Researcher: How does an antibody grip a helical surface where charged arginines lie among alanines and leucines? The target is a putative NaeI very short patch repair endonuclease from Actinomycetes.

Target: MRGQARQDTAPEMALRRLLHARGKRYRVGWPVPGLARRKLDIAFTRIRVGVNVHGCFWHGCPIHATWPAANATWWRQKIEANKARDKATRAHLEDVGWTLVEVWEHEVPEDALARVLAALETASRT

Starting Fv, with each chain numbered sequentially: VH: EVKLEESGGGLVQPGGSMKLSCVASGFDFDDFLMNWVRQSPEKGLEWVAEIFHHDGRVVTYYAESVKGRFTISSDKSKRSVYLQMNNLRAEDTGIYFCSLGLNGYMYWGQGTLVTVSS VL: QAVVTQESALTTSPGETVTLTCRSSTGAITEYNLINWVQEKPDHLFTGLIGGISNRMPGVPARFSGSLIGDKAALTITGAQTDDEAIYFCALEGSSHWVFGGGTKLTVL

Here is the predicted structure of the unmutated complex.
């Protein structure tokens, strides 16, 4: 299995559907400003809000993260590298004036949506 | 102006098959969210299936009562959404509407009657 | 599974204000929910009235308004007309499907 994030995961599509139904317009797979090799799963570019949907296994979910028994050291290192990348991306986006909403795949889509909508409302007021 | 027109309903025996069509206009058919909803005296309005097209990807959703029997699909060149219904049951009888979710609203067609009776 | 509950029937008179309500079994309806109010007239003619909580669809008369009242969504008809006699459905969006209320039969006498 590869650690590369794929656009259009089922949890991501569920969130995109809820946003679309409400008339929200956004970009998908948008390059992180200043880090073009990294992407935002969903981007509201005019008000600088990004959304990333994290798989529980690959991104080390605090609730569901487990280490496969075979090659446990390799898997731990891979997952820790992903967590470090996520932290760096968050810090960079903050530095360049973006709000990042991070969503775990296990979250109820409506709860994730509420956090995104609140972020959009806050960003629109500035 | 959004326009939705359903067709393909009729009388069918239990265990039979039927395909409903919905021709749609007045919105961007590259990215859209469309549903089938049915109305019956016993259950009122009941959501049946959904298709969501966005950025070249497609996802579909089904009510538990129709999973494995019904398939929602679309054809961009014909601006159409379909509902293939297999292994029909008496409880599938009703008026079937296609519905568009757009900008927070639901737009409705006029419906097509499906009667499943022996 | 969510259950959406509406009054089964309401009666009003021409010129009066009437409010229909919509409640979800899963919790309070908030500004983050997607609610649609839909009017059904004879021969299964469905017309959307309100989207979101309060957004009137284009062409819908201004006497129709949507709001939140406590933990419920509400449809208010200010100055009801005899032509408003219909069945009114509330639709609540879930994560993978819509849930419809049983509908409110509004009689205008």
């Amino acid at each position: 299995m590869r650690g590369q994030a794929r656009q259009d995961t089922a949890p991501e599509m569920a969130l995109r559907r809820l946003l679309h139904a409400r008339g929200k317009r956004y970009r998908v797979g948008w390059p992180v400003p200043g880090l073009a090799r990294r992407k935002l799963d969903i981007a509201f570019t005019r008000i600088r809000v990004g959304v990333n949907v994290h798989g529980c296994f690959w991104h080390g979910c605090p609730i569901h993260a487990t280490w496969p028994a075979a090659n446990a050291t390799w898997w731990r290192q891979k997952i820790e590298a992903n967590k470090a990348r996520d932290k760096a991306t968050r810090a960079h986006l903050e530095d360049v004036g973006w709000t990042l909403v991070e969503v775990w795949e296990h979250e109820v889509p409506e709860d994730a949506l509420a956090r995104v909508l609140a972020a959009l409302e806050t960003a629109s007021r500035t | 102006e959004v326009k939705l027109e359903e067709s393909g309903g009729g009388l069918v025996q239990p265990g039979g098959s039927m395909k409903l069509s919905c021709v749609a206009s007045g919105f961007d058919f590259d990215d859209f969210l469309m549903n089938w909803v049915r109305q019956s005296p016993e259950k009122g309005l009941e959501w049946v299936a959904e298709i969501f097209h966005h950025d070249g990807r497609v996802v579909t959703y089904y009510a538990e009562s129709v999973k494995g029997r019904f398939t929602i699909s679309s054809d961009k060149s014909k601006r159409s959404v379909y509902l293939q219904m297999n292994n029909l049951r008496a409880e599938d009888t009703g008026i079937y509407f296609c519905s568009l979710g757009l900008n927070g609203y639901m737009y409705w067609g006029q419906g097509t009657l499906v009667t499943v009776s022996s | 599974q969510a259950v959406v509950t509406q009054e089964s029937a309401l009666t009003t008179s021409p010129g009066e204000t009437v409010t229909l309500t919509c409640r979800s079994s899963t919790g309070a309806i908030t500004e983050y929910n997607l609610i649609n109010w839909v009017q059904e007239k004879p021969d299964h003619l469905f017309t959307g009235l309100i989207g979101g909580i309060s957004n009137r669809m284009p062409g819908v008369p201004a006497r129709f308004s949507g709001s939140l009242i406590g933990d419920k969504a509400a449809l208010t008809i200010t100055g009801a007309q005899t032509d408003d006699e219909a069945i009114y459905f509330c639709a609540l969006e879930g994560s993978s499907h819509w849930v419809f209320g049983g509908g409110t039969k509004l009689t205008v006498l």

Modeller: It has to accommodate the charges while covering the nonpolar patches. Here heavy E50 and light E93 form salt bridges with target R17, and heavy F52 lies against target M13, R16, R17 and H20. These structures and all binding effects are computed, not measured.

Researcher: What does heavy R57K do?

Modeller: It is predicted to be neutral, so the template stays. Lysine still touches target D8 but loses arginine's salt bridge there and its packing on M13, suggesting neither is essential.

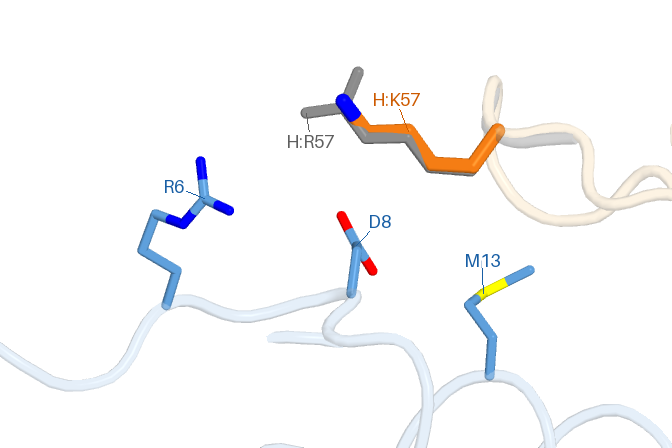
Heavy R57K near target R6, D8 and M13, with the old side chain gray, the new orange and the target blue. Each close-up shows one of several predicted models, with close polar atoms joined by dashes; some don't hold up in repeat predictions, and the text doesn't count them.

Researcher: And light W98S?

Modeller: Predicted binding is reduced. Both side chains only graze target R17, but light E93 loses its salt bridge to target R22, and light S95 a hydrogen bond to E110. The tryptophan may brace its loop.

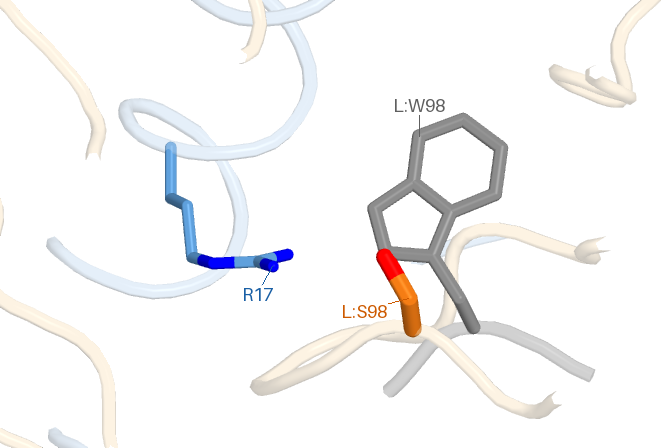
Light W98S beside target R17.

Researcher: What about heavy N103L+G104H?

Modeller: The pair is far inferior by the score. Heavy G104 has a backbone hydrogen bond with target A21 in the template, whereas the variant cannot be placed reliably. Crowding is plausible, though either swap could be responsible.

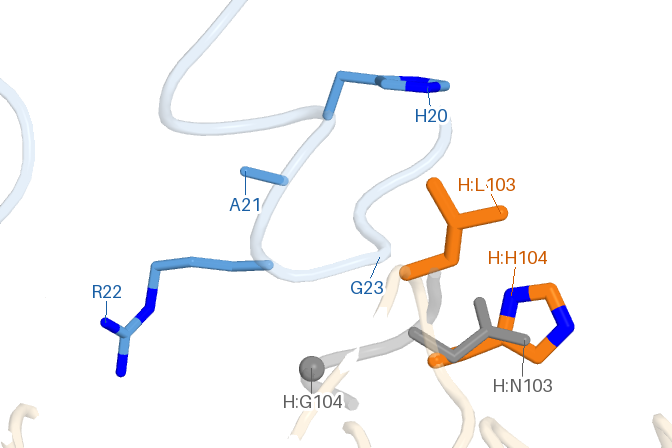
Heavy N103L+G104H near target H20, A21, R22 and G23.

Researcher: And heavy F52G+G104L?

Modeller: Predicted binding is greatly reduced, and the docking is uncertain. One swap removes the ring covering target M13, R16, R17 and H20, while the other adds bulk beside A21. Their effects cannot be separated.

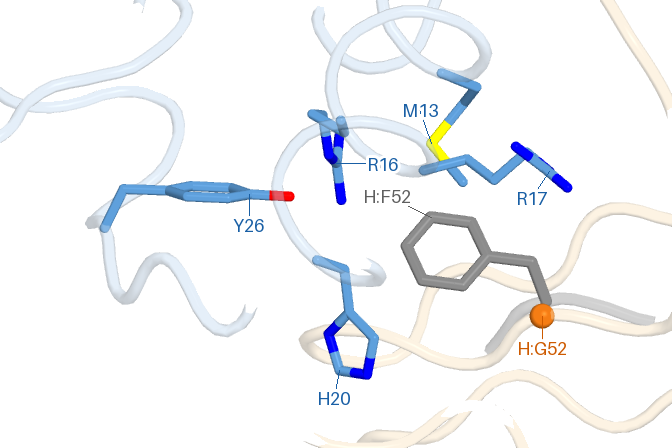
Heavy F52G, overlaid on the template's pose, with target M13, R16, R17, H20 and Y26.

Researcher: How does heavy H54Q fare?

Modeller: It is predicted to be beneficial and enters the template. Histidine hydrogen-bonds to target R16 and rests against Y26; glutamine hydrogen-bonds to both, perhaps because its flexible amide can donate and accept. Heavy D31 also gains a hydrogen bond to target H20.

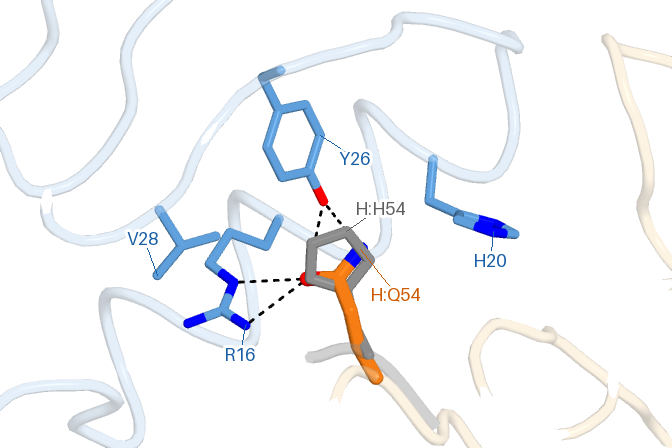
Heavy H54Q among target R16, H20, Y26 and V28.

Researcher: What happens with light L34I?

Modeller: It is inferior by the score, so leucine stays. Both isomers sit against target A21 and R22, leaving the difference unexplained by contacts.

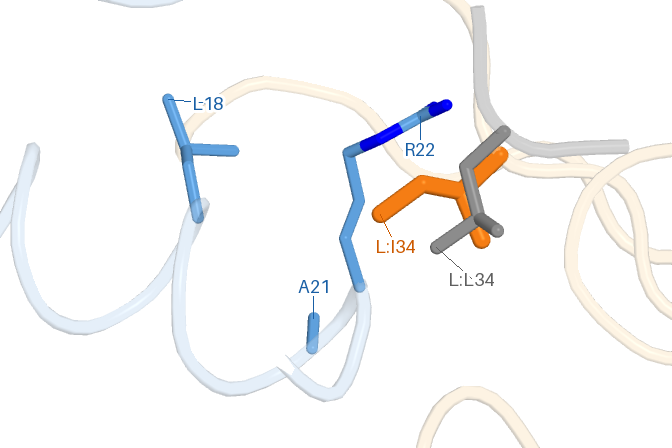
Light L34I near target L18, A21 and R22.

Researcher: And heavy R57K on this template?

Modeller: Predicted binding is unchanged, as is the template. Arginine's contact with target M13 gives way to lysine's with D8, apparently an even trade.

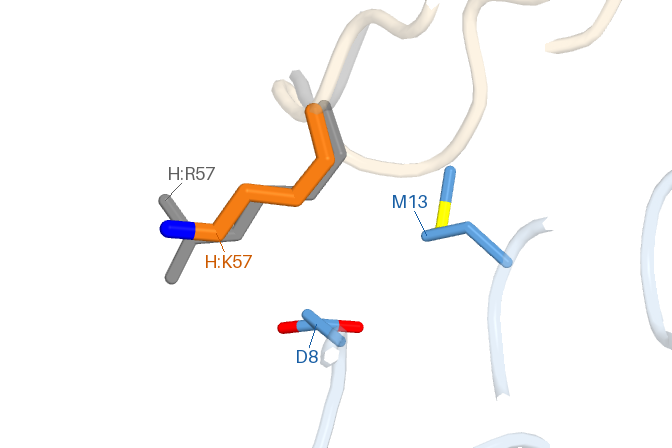
Heavy R57K beside target D8 and M13.

Researcher: What of light Y32M+N33E?

Modeller: Together they are predicted to be deleterious. Methionine keeps tyrosine's packing on target A114 and L117 and adds L113. Glutamate, like asparagine, only brushes target R22, while light E93 loses its salt bridge there, a possible cost.

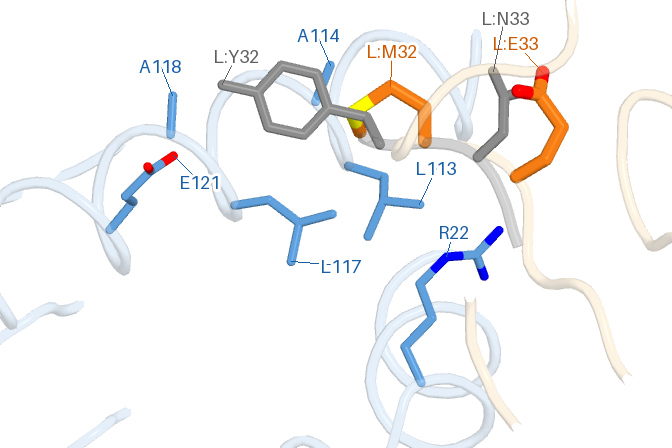
Light Y32M+N33E with target R22, L113, A114, L117, A118 and E121.

Researcher: And heavy F32N + light L34V?

Modeller: Predicted binding is reduced. Heavy position 32 loses its faint touch on target H20, and the shorter valine keeps R22 but misses A21. Either loss of nonpolar surface might matter.

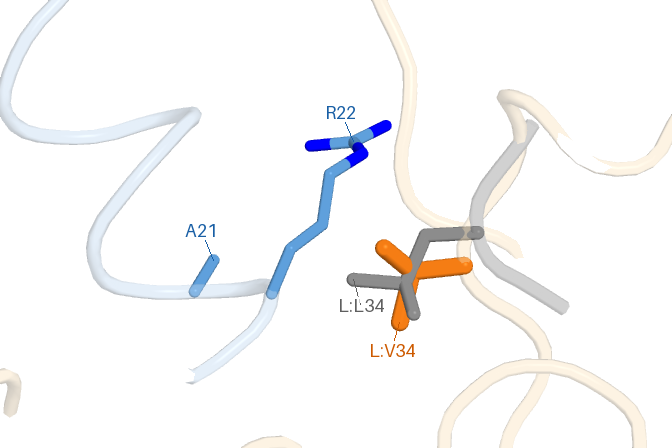
Light L34V beside target A21 and R22.

Researcher: How about light L34D+S96A?

Modeller: This trial is far inferior by the score. Aspartate gains a salt bridge to target R22 but leaves A21, whose bond to heavy G104 also goes. Alanine loses serine's marginal contact with target R17. The new bridge may not repay the cost of stripping water from a charge near a nonpolar patch.

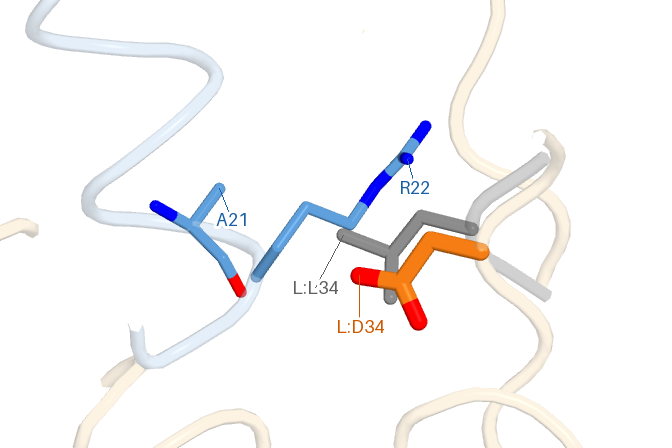
Light L34D facing target A21 and R22.

Researcher: And light Y32N+L34Y?

Modeller: The pair is predicted to be neutral and is not kept. Asparagine gives up the packing on target A114 and L117 and the backbone bond to R22. The new tyrosine lies against R22 but not A21. The contacts do not explain why these losses are tolerated.

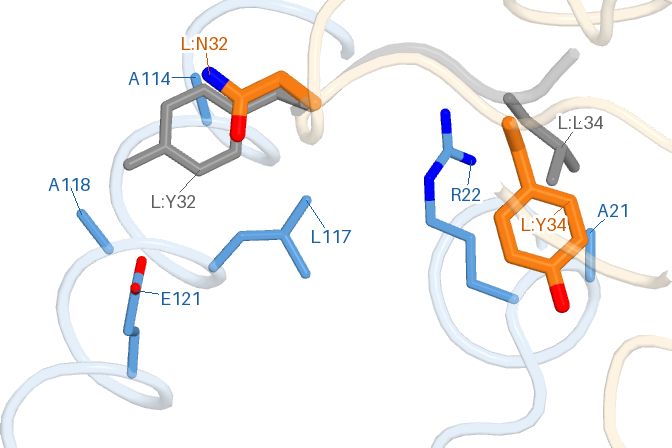
Light Y32N+L34Y with target A21, R22, A114, L117, A118 and E121.

Researcher: What does heavy N103G + light G94V do?

Modeller: Predicted binding is improved, and both swaps join the template. Asparagine skims target A21, R22 and G23, glycine only G23, and valine makes no lasting target contact. Heavy G104 even loses its bond to target A21. Loop shape may be the reason, since the contacts offer none.

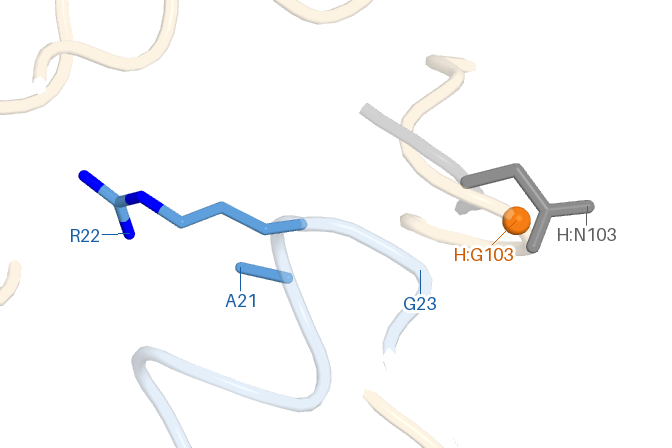
Heavy N103G near target A21, R22 and G23.

Researcher: And heavy D31T+D55V?

Modeller: They are level with the template by the score, so it stays. Threonine packs against target H20 where aspartate makes a hydrogen bond, and position 55 only shifts a glancing contact from target V28 to R16. Neither acid seems indispensable.

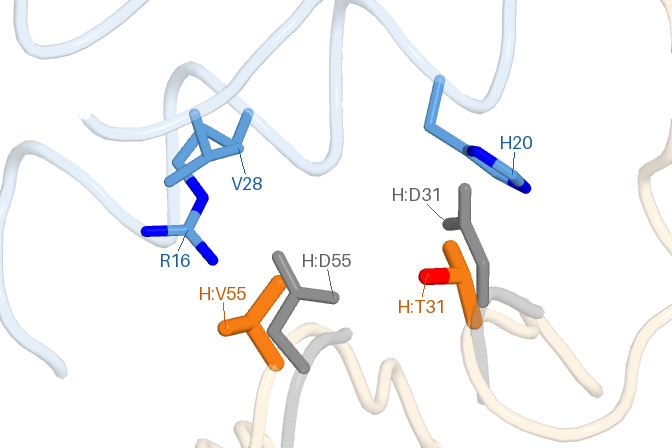
Heavy D31T+D55V near target R16, H20 and V28.

Researcher: What about heavy L33I+Q54H?

Modeller: The combination is predicted to be strongly deleterious. Isoleucine keeps target A21 but trades R17 for H20. Histidine bonds to target R16 instead of Y26, and heavy D31 loses its bond to H20. That fits the earlier preference for glutamine, though isoleucine may contribute.

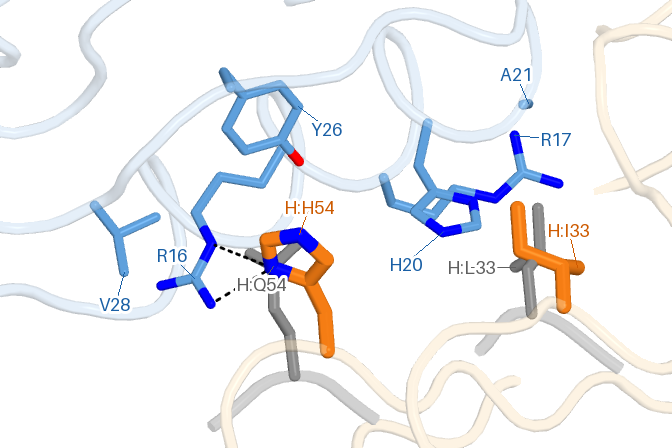
Heavy L33I+Q54H with target R16, R17, H20, A21, Y26 and V28.

Researcher: And light L34I+S95R?

Modeller: This design is superior by the score and becomes the template. Isoleucine adds target L18 and L113 to leucine's A21 and R22. Arginine hydrogen-bonds to target E110, which serine hardly reaches, through a backbone contact rather than a salt bridge. The wider nonpolar coverage may help, but L34I alone is inferior on an earlier template, so its value seems to depend on context.

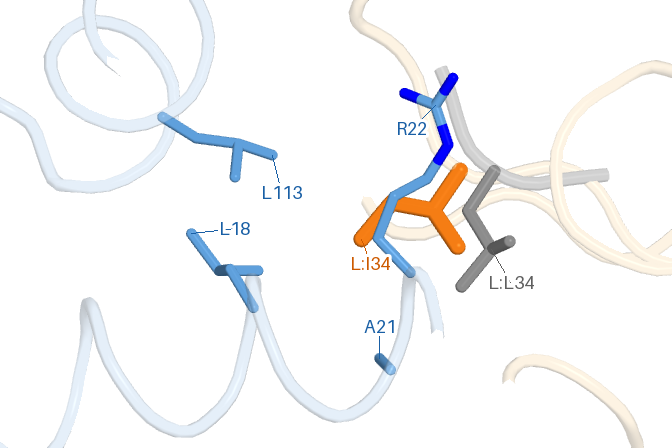
Light L34I among target L18, A21, R22 and L113.

Researcher: How does heavy R57K + light N33L fare?

Modeller: Predicted binding is sharply reduced. Lysine, like arginine, touches target M13 and sits near the positive R16. Leucine loses asparagine's backbone bond to target R22, and light I34 slips off L18. As R57K alone is neutral on earlier templates, N33L is the likelier cause, though it is not isolated.

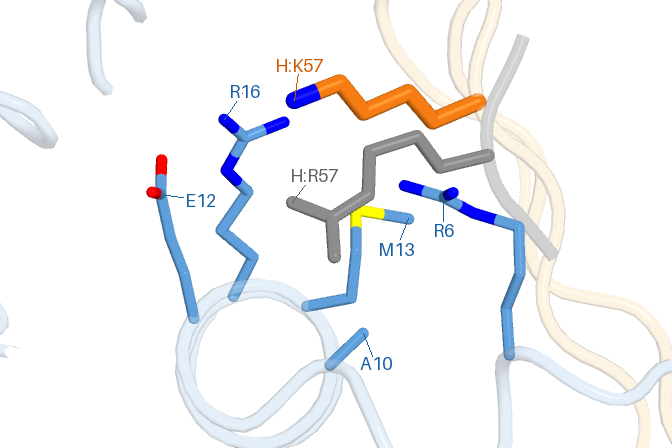
Heavy R57K near target R6, A10, E12, M13 and R16.

Researcher: And heavy Q54H + light N33L?

Modeller: The pair is inferior by the score. Histidine packs against target R16 and Y26 without glutamine's hydrogen bonds, and heavy D31 again loses its bond to H20. Leucine keeps the backbone bond to target R22 here, so losing that bond cannot explain both N33L trials.

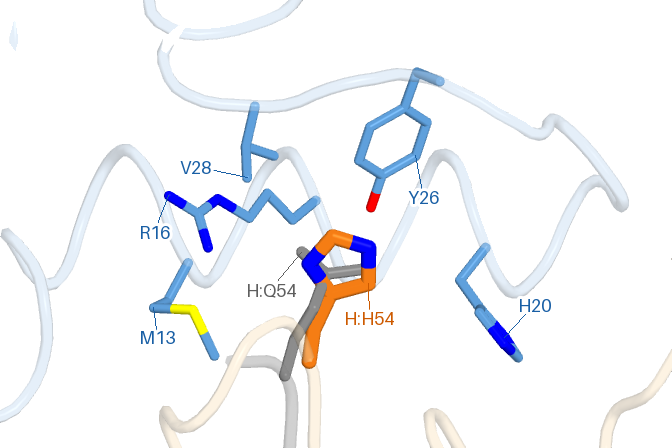
Heavy Q54H with target M13, R16, H20, Y26 and V28.

Researcher: Which design comes out best?

Modeller: The one carrying heavy H54Q+N103G and light L34I+G94V+S95R. It is far superior to the start by the score, with a confidently predicted interface.

Final Fv: VH: EVKLEESGGGLVQPGGSMKLSCVASGFDFDDFLMNWVRQSPEKGLEWVAEIFHQDGRVVTYYAESVKGRFTISSDKSKRSVYLQMNNLRAEDTGIYFCSLGLGGYMYWGQGTLVTVSS VL: QAVVTQESALTTSPGETVTLTCRSSTGAITEYNIINWVQEKPDHLFTGLIGGISNRMPGVPARFSGSLIGDKAALTITGAQTDDEAIYFCALEVRSHWVFGGGTKLTVL

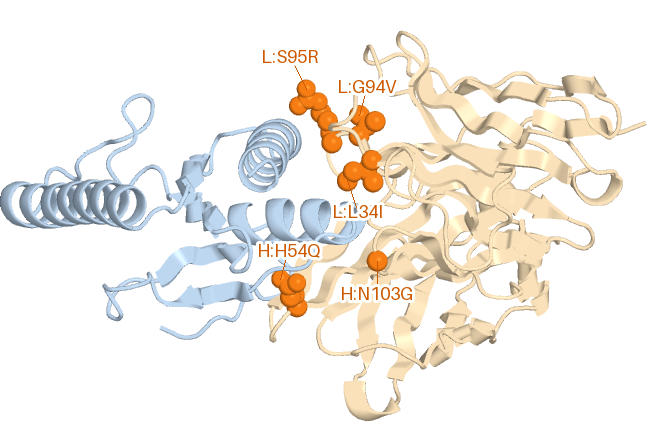
The final complex, with the target pale blue, the binder pale orange and the changed side chains as orange spheres.

Researcher: So what does this target want from a binder?

Modeller: The predictions favor glutamine at heavy 54, hydrogen-bonding to target R16 and Y26. The best design also keeps the aromatic heavy F52 across the helix and the acidic heavy E50 and light E93 on target R17, though none is tested alone. Light 34 suits a sizeable hydrophobic side chain near target A21 and R22: leucine, or isoleucine in the setting that includes light R95 beside target E110. Light Y32 covers target A114, L117 and A118 but appears replaceable in combination, and heavy 57 generally accepts either arginine or lysine.

The predictions argue against histidine at heavy 54 and serine at light 98. With less certainty, because the swaps come in pairs, they disfavor bulk at heavy 103 and 104, removing the ring at heavy 52, valine or aspartate at light 34, and replacing light N33.